Side-chain changes in an antibody Fv directed at a DUF3795 domain-containing protein

The site on this DUF3795 domain-containing protein poses a problem of mixed chemistry. A short helix and its neighbouring loops set lysines and arginines beside glutamates, with hydrophobic side chains in between, so a binder must cover nonpolar surface while accommodating charges of both signs. All structures and changes in binding described here are computed, and none is measured.

Target: MKQLIACCGLDCESCDARIATVNNDNQLREETARKWSVLNNAPITSEMINCLGCRTEGVKTVYCSNMCEIRKCVLEKRFNTCGDCKELDNCQIVAPIFQHAPNAKENLRSLKTT

Starting Fv: VH: QVQLQQSGGGLVQPGGSMKIFCAASGFTISDFFMDWVRQSPEKGLEWVAEILPKSFSYETYYAESVKGRFTITRDDSKSRMSLQMNSLRAEDTGIYYCSGSEKYEDYWGQGTTVTVSS VL: DIQLTQTPLSLPVSLGDQASISCRSSQSLLRGNVPSSLHWYLQKPGQSPKLLIYKVSDRASGVPDRFSGSGSGTDFTLKISSVEAEDLGVYFCSQRKDPPTFGGGTKLEIK

This is the structural model for those sequences.
């Protein structure tokens, strides 16, 4: 679903945080919090695993709602995603996402073709 | 020919309520970020509220000066946006413009005067 | 929030002159290496504001090339290379990096 592709191209449909939130699955929240704590070297708790998607109405993680420079930039520019930006291939803001999740850029390209 | 046509407005007492409207013709607003911006001699141009397009699930944002008192809504099937204004104050007096933007396109309505005076 | 201060408040010019309007923000409008969301509007008498320049330097559709924008960070400039009578009105800068704000306006007067 196009609305479940984040501003940066990450796939919210397959994101454990969103799945846990939609299903109110506290075990998945705990598993996700442990996994993300290791990956981010930070104390992430199950209470922090609440997200309905970057481009959807409703709750988002504290990072996405307050700190995500990518989402802020997209809204500032009146874009739907970074795929709408002429600077996509040269952007310092989104590039780390593409290093972490190579499919994200491809997801953005697929939105542009429709 | 793309136009945003505004309606509503007028005189209202402090503490009163009013609803103002913005209708698009020549385009659909479904992909547009829709805003209200007001203008007064004292404060100049002041952003009031925004409602995001369908792709962002119609999320809304408000200036702190109006939060809790104003409600922005849209009906994309009728290409229409509105602003419900409650608990009006003298400082809400001004010309209210609706605007719509998508990427590098930017359209403004003709303006609607709201006067809050006892 | 981010304040935008325009100078001058009033700019009298003769037709054909070059005009220059300054907009200074209270905070940097930089976000990484992408162009800042600093825009310029023209409000002609009795009309609503109309977008003139977006993202510092890009002209909106139908805007003549005598209009140009420049700047970075906190200091931005709108230039008109040769003022025409239709350029009369009030010019506003605006930013969208934070809650949107507008400059106080610069009135361009032909004299």
């Amino acid at each position: 679903m196009k609305q479940l592709i984040a501003c940066c191209g990450l796939d919210c449909e397959s994101c454990d945080a969103r799945i846990a939130t939609v299903n109110n699955d506290n075990q998945l929240r705990e598993e996700t919090a442990r996994k993300w704590s290791v990956l981010n070297n930070a104390p992430i708790t199950s209470e922090m695993i609440n997200c309905l998607g970057c481009r959807t109405e409703g709750v988002k993680t504290v990072y996405c709602s307050n700190m995500c420079e990518i989402r802020k930039c997209v809204l500032e520019k009146r874009f739907n995603t970074c795929g709408d930006c002429k600077e996509l291939d040269n952007c310092q803001i989104v590039a780390p996402i593409f290093q972490h999740a190579p499919n994200a850029k491809e997801n953005l390209r697929s939105l542009k073709t429709t | 020919q793309v136009q945003l046509q505004q309606s509503g407005g007028g005189l209202v007492q402090p503490g009163g309520s009013m609803k103002i409207f913005c209708a698009a013709s020549g385009f659909t607003i479904s992909d547009f970020f829709m805003d209200w911006v007001r203008q007064s001699p004292e404060k100049g141009l002041e952003w009031v509220a925004e409602i995001l397009p369908k792709s962002f699930s119609y999320e809304t944002y408000y200036a702190e000066s109006v939060k809790g008192r104003f409600t922005i809504t849209r009906d994309d099937s009728k290409s229409r946006m509105s602003l419900q204004m409650n608990s009006l104050r003298a400082e809400d007096t001004g010309i209210y413009y609706c605007s719509g933007s998508e990427k590098y396109e930017d359209y403004w309505g003709q303006g609607t005067t709201v006067t809050v005076s006892s | 929030d981010i304040q935008l201060t325009q100078t001058p408040l009033s700019l009298p010019v003769s037709l054909g002159d070059q005009a220059s309007i300054s907009c200074r923000s209270s905070q940097s409008l930089l976000r990484g290496n992408v162009p800042s969301s600093l825009h310029w509007y023209l409000q002609k008498p009795g009309q609503s504001p109309k977008l003139l320049i977006y993202k510092v330097s890009d002209r909106a559709s139908g805007v003549p090339d005598r209009f140009s924008g420049s700047g970075s960070g906190t200091d931005f400039t709108l230039k008109i290379s040769s003022v025409e009578a239709e350029d009369l009105g009030v010019y506003f800068c605006s930013q969208r990096k934070d809650p949107p704000t507008f400059g106080g306006g610069t009135k361009l007067e032909i004299k």

Numbering runs sequentially along each chain and follows no antibody scheme. Binder residues carry the prefix VH or VL, and unprefixed residues belong to the target. Each variant is built on, and compared with, the baseline, the best design so far.

Following VH F56→W and VH K103→H, the binder is predicted to hold the target more tightly. In CDR-H2, VH F56 lies against C7, R55, L75 and N80. The larger indole keeps these neighbours, reaches R71 and V74, and hydrogen-bonds to the backbone of F79. In CDR-H3, the histidine still packs against F79 and D84 but gives up the lysine's salt bridge to D84 and its backbone hydrogen bond with R78. Fuller packing by the tryptophan plausibly outweighs that loss, though neither mutation is tested alone. This variant becomes the baseline.

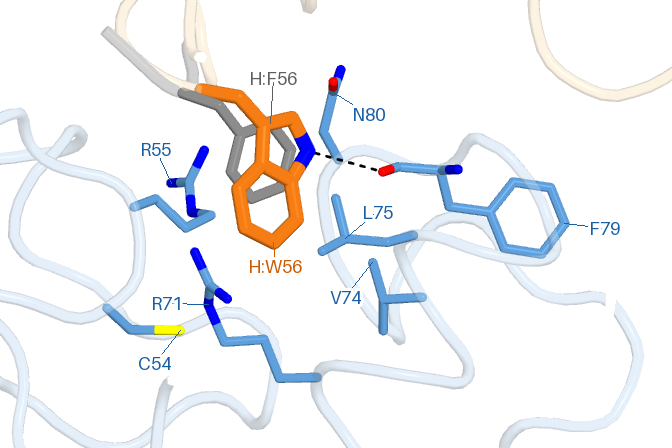
VH F56→W beside R71, V74, L75 and F79, with the old side chain in gray, the new one in orange and target residues in blue. Throughout, dashed lines are the polar contacts of just the one model drawn; the text follows the consensus of the predictions, so the two can differ.

The pair VL R31→Q and VL N33→F likely disfavors complex formation strongly. In the baseline's CDR-L1, VL R31 forms salt bridges with E69 and E76, while VL N33 hydrogen-bonds to the backbone of N90 and Q92. Glutamine lacks the charge and phenylalanine the polar group for these roles, but the variant has no reliable modelled placement, so its own contacts are unknown. The baseline stands.

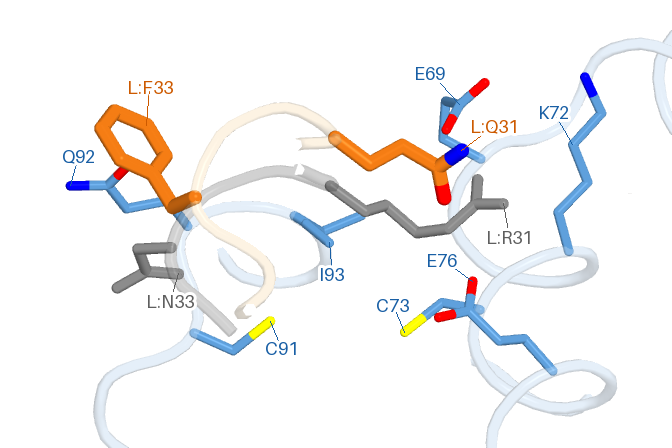
VL R31→Q and VL N33→F, laid onto the baseline's pose near E69, E76, Q92 and I93.

For VL G32→F, VL N33→Y and VL R96→T, the call is that predicted binding is sharply down. VL G32 only grazes I93, and VL R96, in CDR-L3, lies against the like-charged R78. The model again cannot position the binder with confidence. Adjacent aromatic rings may crowd CDR-L1, and any benefit from removing the charge repulsion is not apparent. None of the three is kept.

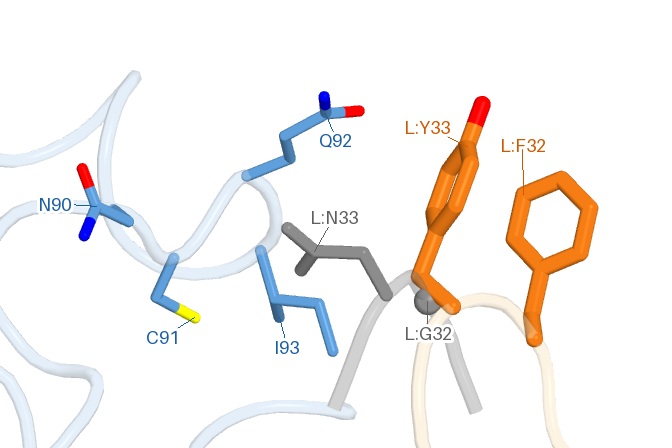
VL N33→Y and VL G32→F near N90, Q92 and I93.

Compared with the baseline, VH F33→Y with VL R96→Q produces roughly equivalent predicted binding. The tyrosine, in CDR-H1, stays against R78 and trades packing on F79 for a hydrogen bond to its backbone. The glutamine removes the positive charge beside R78 and bonds to the backbone of E76, while VH W56 loses contact with N80. Gains and losses appear to cancel, and the baseline is unchanged.

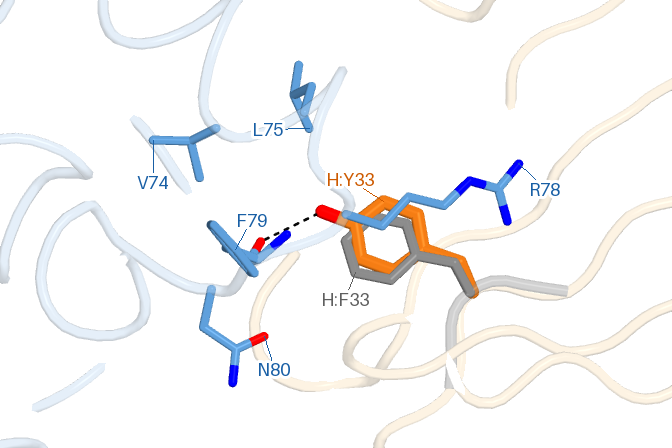
VH F33→Y beside L75, R78 and F79.

Together, VH P53→L, VH S55→W and VL R96→N are expected to lower affinity. Leucine, like the proline, scarcely reaches N80. The tryptophan spreads over R55, N80, T81 and L111 and bonds to the backbone of N80, but the serine's hydrogen bond to R55 disappears, as do the contacts of VH S57 with Q3, R55 and T56. The asparagine bonds to the E76 backbone but no longer packs against R78. Added bulk may unsettle the polar contacts of CDR-H2, and the variant is set aside.

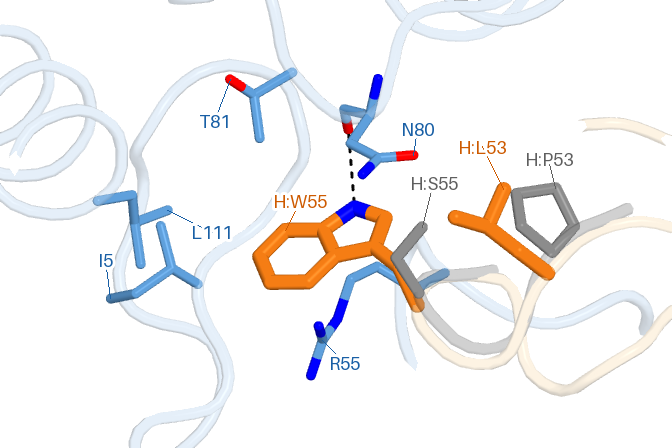
VH S55→W and VH P53→L near R55, N80, T81 and L111.

Upon VL N33→Y and VL S37→T, the modelled complex forms less readily. The tyrosine finds no stable partner in place of the asparagine's bonds to N90 and Q92. VL S37 hydrogen-bonds to E76 and K77, whereas threonine offers only a backbone bond to E76, and nearby VL P35 also releases K77. CDR-L1 seems to lose polar anchoring with little in return, so the baseline remains.

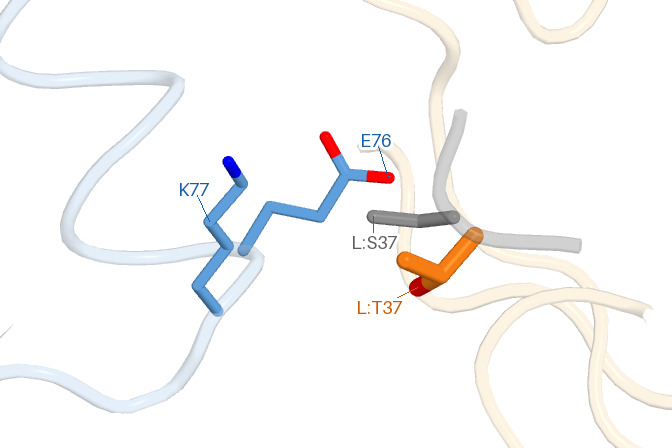
VL S37→T beside E76 and K77.

Following VH W56→D and VH H103→W, the binder is predicted to bind far less tightly. No trustworthy arrangement of the complex emerges. A short, charged aspartate is unlikely to replace an indole packed against C7, V74 and L75, although a bulkier ring next to F79 and D84 could also contribute. Both mutations are dropped.

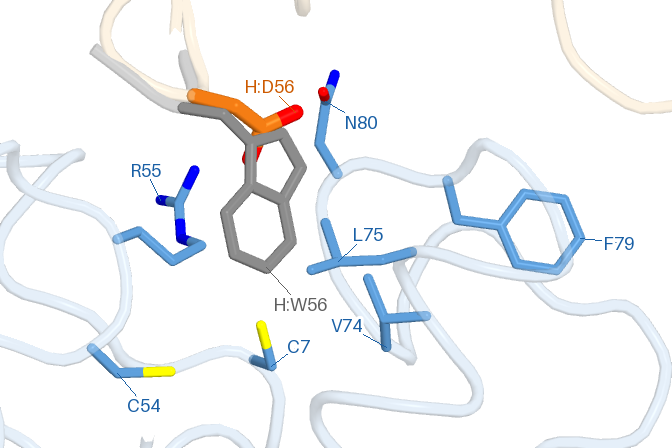
VH W56→D among C7, R55, V74, L75 and F79.

The combination of VH E102→K and VL R31→F likely favors complex formation. The phenylalanine forgoes the arginine's salt bridges and lies along the helix at K72, C73 and E76. VH E102 has no lasting target contact, and the lysine only brushes R78. Elsewhere, VH Y61 bonds to R71, VL H39 bonds to E76 and VH F33 packs against L75, while VL N33 and VL P35 lose their hydrogen bonds. The gain may reflect a resettling of the Fv on the helix and cannot be assigned to either mutation. This variant is the new baseline.

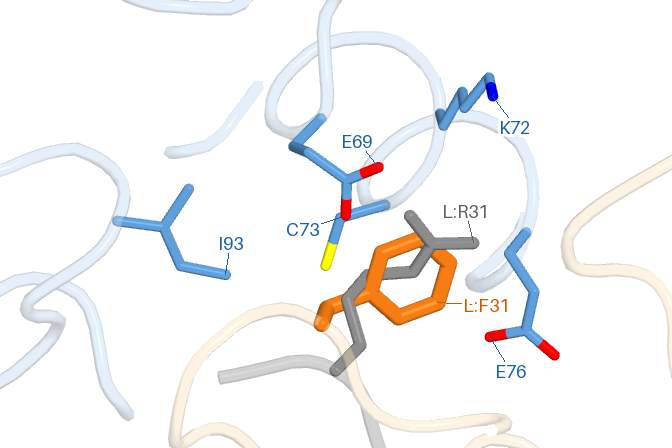
VL R31→F beside E69, K72, C73 and E76.

The call for VH S101→N with VL G32→N is a steep fall in predicted binding. The CDR-H3 serine hydrogen-bonds to R78, whereas asparagine merely packs there. VL N32 gains a bond to E69 and packs against I93, but VH Y61 loses R71, VL F31 leaves E76, and a salt bridge that VL R96 now makes with E76 in the baseline breaks. The new contacts apparently cost more than they return, and the baseline is retained.

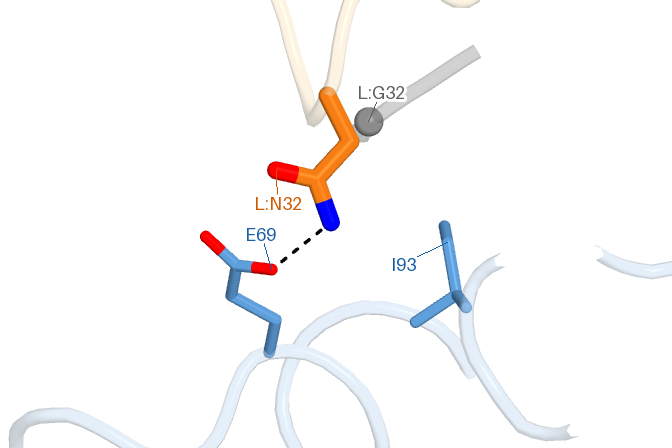
VL G32→N near E69 and I93.

Relative to the baseline, VH S55→D, VL V34→D and VL K97→R produce tighter predicted binding. VH D55 preserves the serine's hydrogen bonds to R55 and N80, so its contacts alone explain no gain. VL D34 exchanges packing on I93 for a salt bridge with K77. In CDR-L3, arginine forms a salt bridge with E69, which the lysine hardly reaches, despite lying near the like-charged K72. Better charge pairing along the helix is a reasonable explanation, and all three mutations enter the baseline.

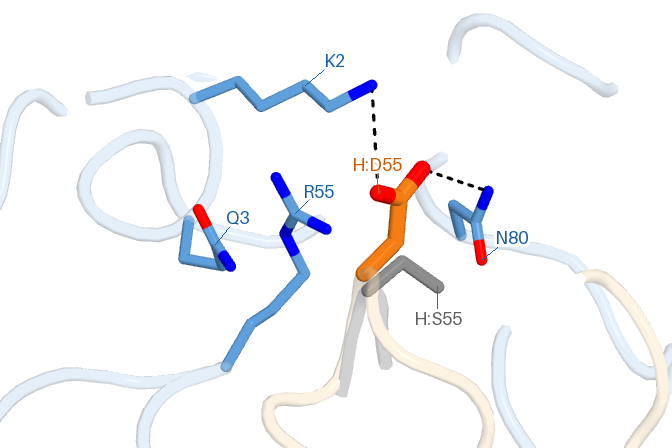
VH S55→D near K2, Q3, R55 and N80.

The reversions VH D55→S, VH W56→F and VL F31→R are expected to lower affinity greatly. Serine keeps the bonds to R55 and N80, and arginine recovers its salt bridges with E69 and E76. Phenylalanine, however, loses the indole's contacts with R71 and the F79 backbone. Hydrogen bonds from VH Y61 to R71, and from VL H39 and VL R96 to E76, also disappear. The restored salt bridges do not appear to compensate, and the baseline holds.

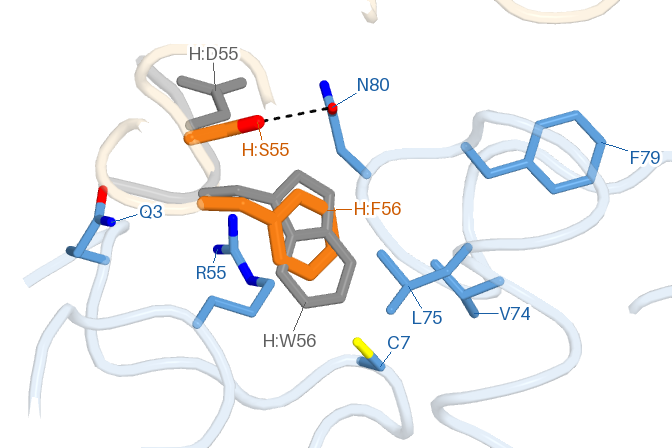
VH W56→F and VH D55→S near R55, V74, L75, F79 and N80.

Upon VH S101→Q and VH K102→Q, the complex is predicted to form less readily. VH Q101 still hydrogen-bonds to R78, and VH Q102 remains peripheral. Yet VH D35 loses its salt bridge with R78, and VL R96 loses its polar bonds to E76. A longer side chain at VH 101 may disturb the network around R78 even when it preserves the direct bond. Neither mutation is carried forward.

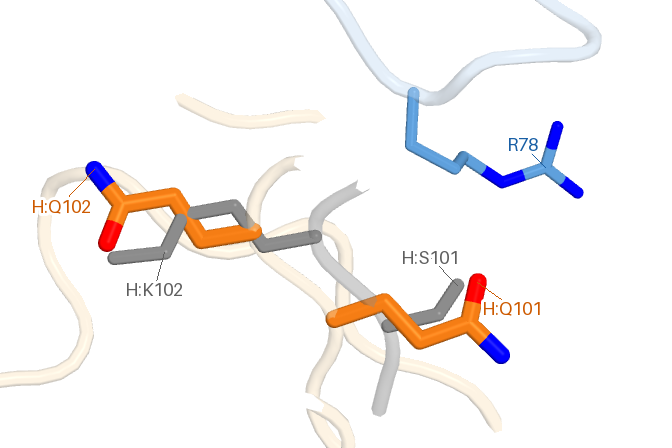
VH S101→Q and VH K102→Q beside R78.

Following VH D55→S, VH W56→F and VH H103→G, the binder is expected to bind much more weakly. Serine again maintains the local hydrogen bonds, and phenylalanine again gives up R71 and F79. Glycine keeps a backbone bond with R78, which the histidine also makes in this baseline, but has no side chain to cover F79. VH D35 and VH S101 lose their bonds to R78, and VH Y61 its bond to R71. Thinner packing on both sides of F79 may be responsible, and the baseline stays.

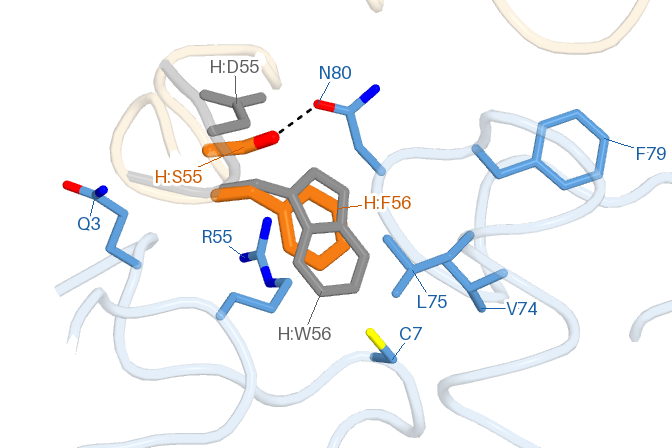
VH W56→F and VH D55→S near C7, R55, L75, F79 and N80.

The set VH H103→Q, VL D34→M and VL R96→Y likely disfavors complex formation by a wide margin. Glutamine reproduces the histidine's contacts with R78 and F79. Methionine packs against C73 in place of the K77 salt bridge, and tyrosine only skims E76, which the arginine grips. VL H39 also loses E76, and VL R97 loses E69. The loss of VL charge pairs is the most plausible cause, and the variant is discarded.

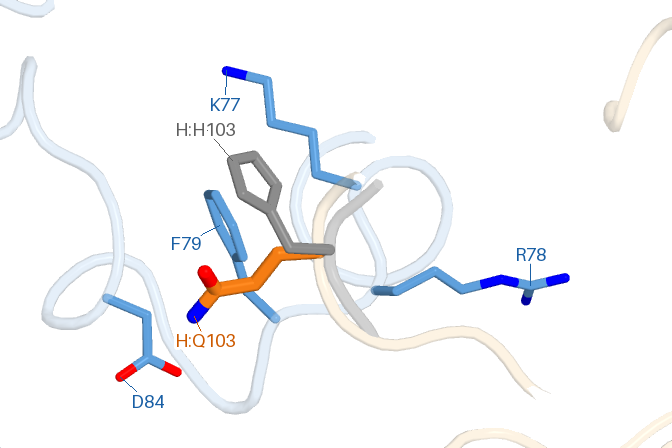
VH H103→Q near K77, R78, F79 and D84.

For VL G32→Y with VL S37→N, predicted binding is far down. Both look productive locally: tyrosine packs against E69 and I93, and asparagine adds a hydrogen bond to E76. However, VL H39 loses its own bond to E76, and VH D35 and VH S101 lose theirs to R78. Larger CDR-L1 side chains may shift the Fv enough to weaken the central contacts. The baseline is kept.

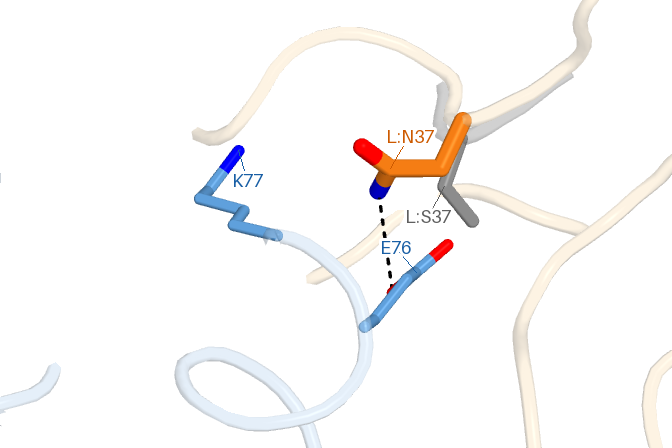
VL S37→N beside E76 and K77.

Against the baseline, VL G32→I with VL R96→S produces much looser predicted binding. Isoleucine puts a branched side chain where glycine just reaches I93, and serine is too short and uncharged to reproduce the arginine's hold on E76. The complex cannot be modelled with confidence, so these explanations remain tentative, and neither mutation is adopted.

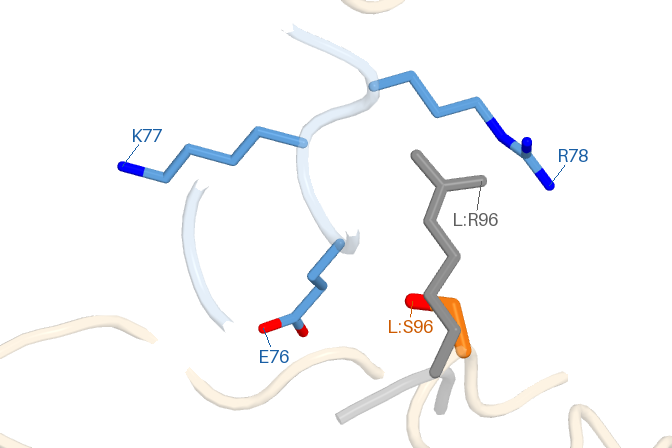
VL R96→S near E76, K77 and R78.

The best design overall carries VH S55→D, VH F56→W, VH E102→K and VH K103→H, together with VL R31→F, VL V34→D and VL K97→R. It is predicted to bind far better than the starting Fv, through a confidently modelled interface.

Final Fv: VH: QVQLQQSGGGLVQPGGSMKIFCAASGFTISDFFMDWVRQSPEKGLEWVAEILPKDWSYETYYAESVKGRFTITRDDSKSRMSLQMNSLRAEDTGIYYCSGSKHYEDYWGQGTTVTVSS VL: DIQLTQTPLSLPVSLGDQASISCRSSQSLLFGNDPSSLHWYLQKPGQSPKLLIYKVSDRASGVPDRFSGSGSGTDFTLKISSVEAEDLGVYFCSQRRDPPTFGGGTKLEIK

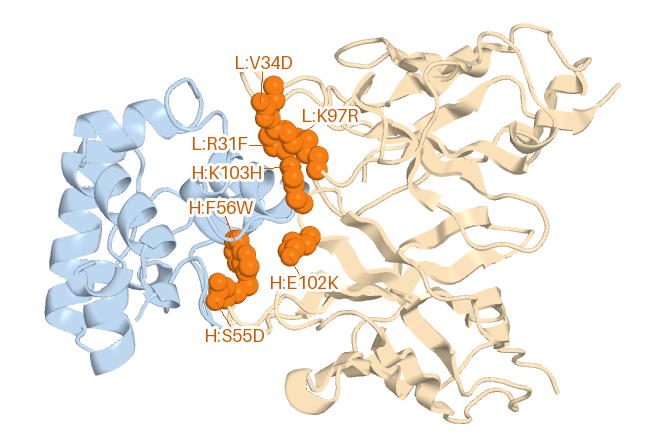
The whole final complex, with the target in pale blue, the binder in pale orange and side chains that differ from the start as orange spheres.

Because every variant combines mutations, the preferences at single positions are inferences. On the VH side, the predictions favor a large aromatic at VH 56, with tryptophan packing against C7, R71, V74 and L75 and bonding to the F79 backbone. They favor enclosing R78 with the acidic VH D35 and VH E50, a small hydroxyl at VH 101 and a ring at VH 33, while VH H103 covers F79. A compact polar residue at VH 55 suits R55 and N80, VH E59 pairs with K60 and R71, and VH Y61 adds a hydrogen bond to R71.

On the VL side, they favor a ring at VL 31 lying along the helix, an acid at VL 34 for K77, and arginines at VL 96 and VL 97 for E76 and E69, with VL H39 also bonding to E76. Glutamine at VL 96 appears tolerable in an earlier baseline, before the arginine engages E76. The predictions argue against replacing VL G32, placing aromatics at VL 33, enlarging VL S37 or VH S101, and shrinking VH W56. A new local contact is generally a poor trade when it comes with the loss of existing bonds to E76 and R78.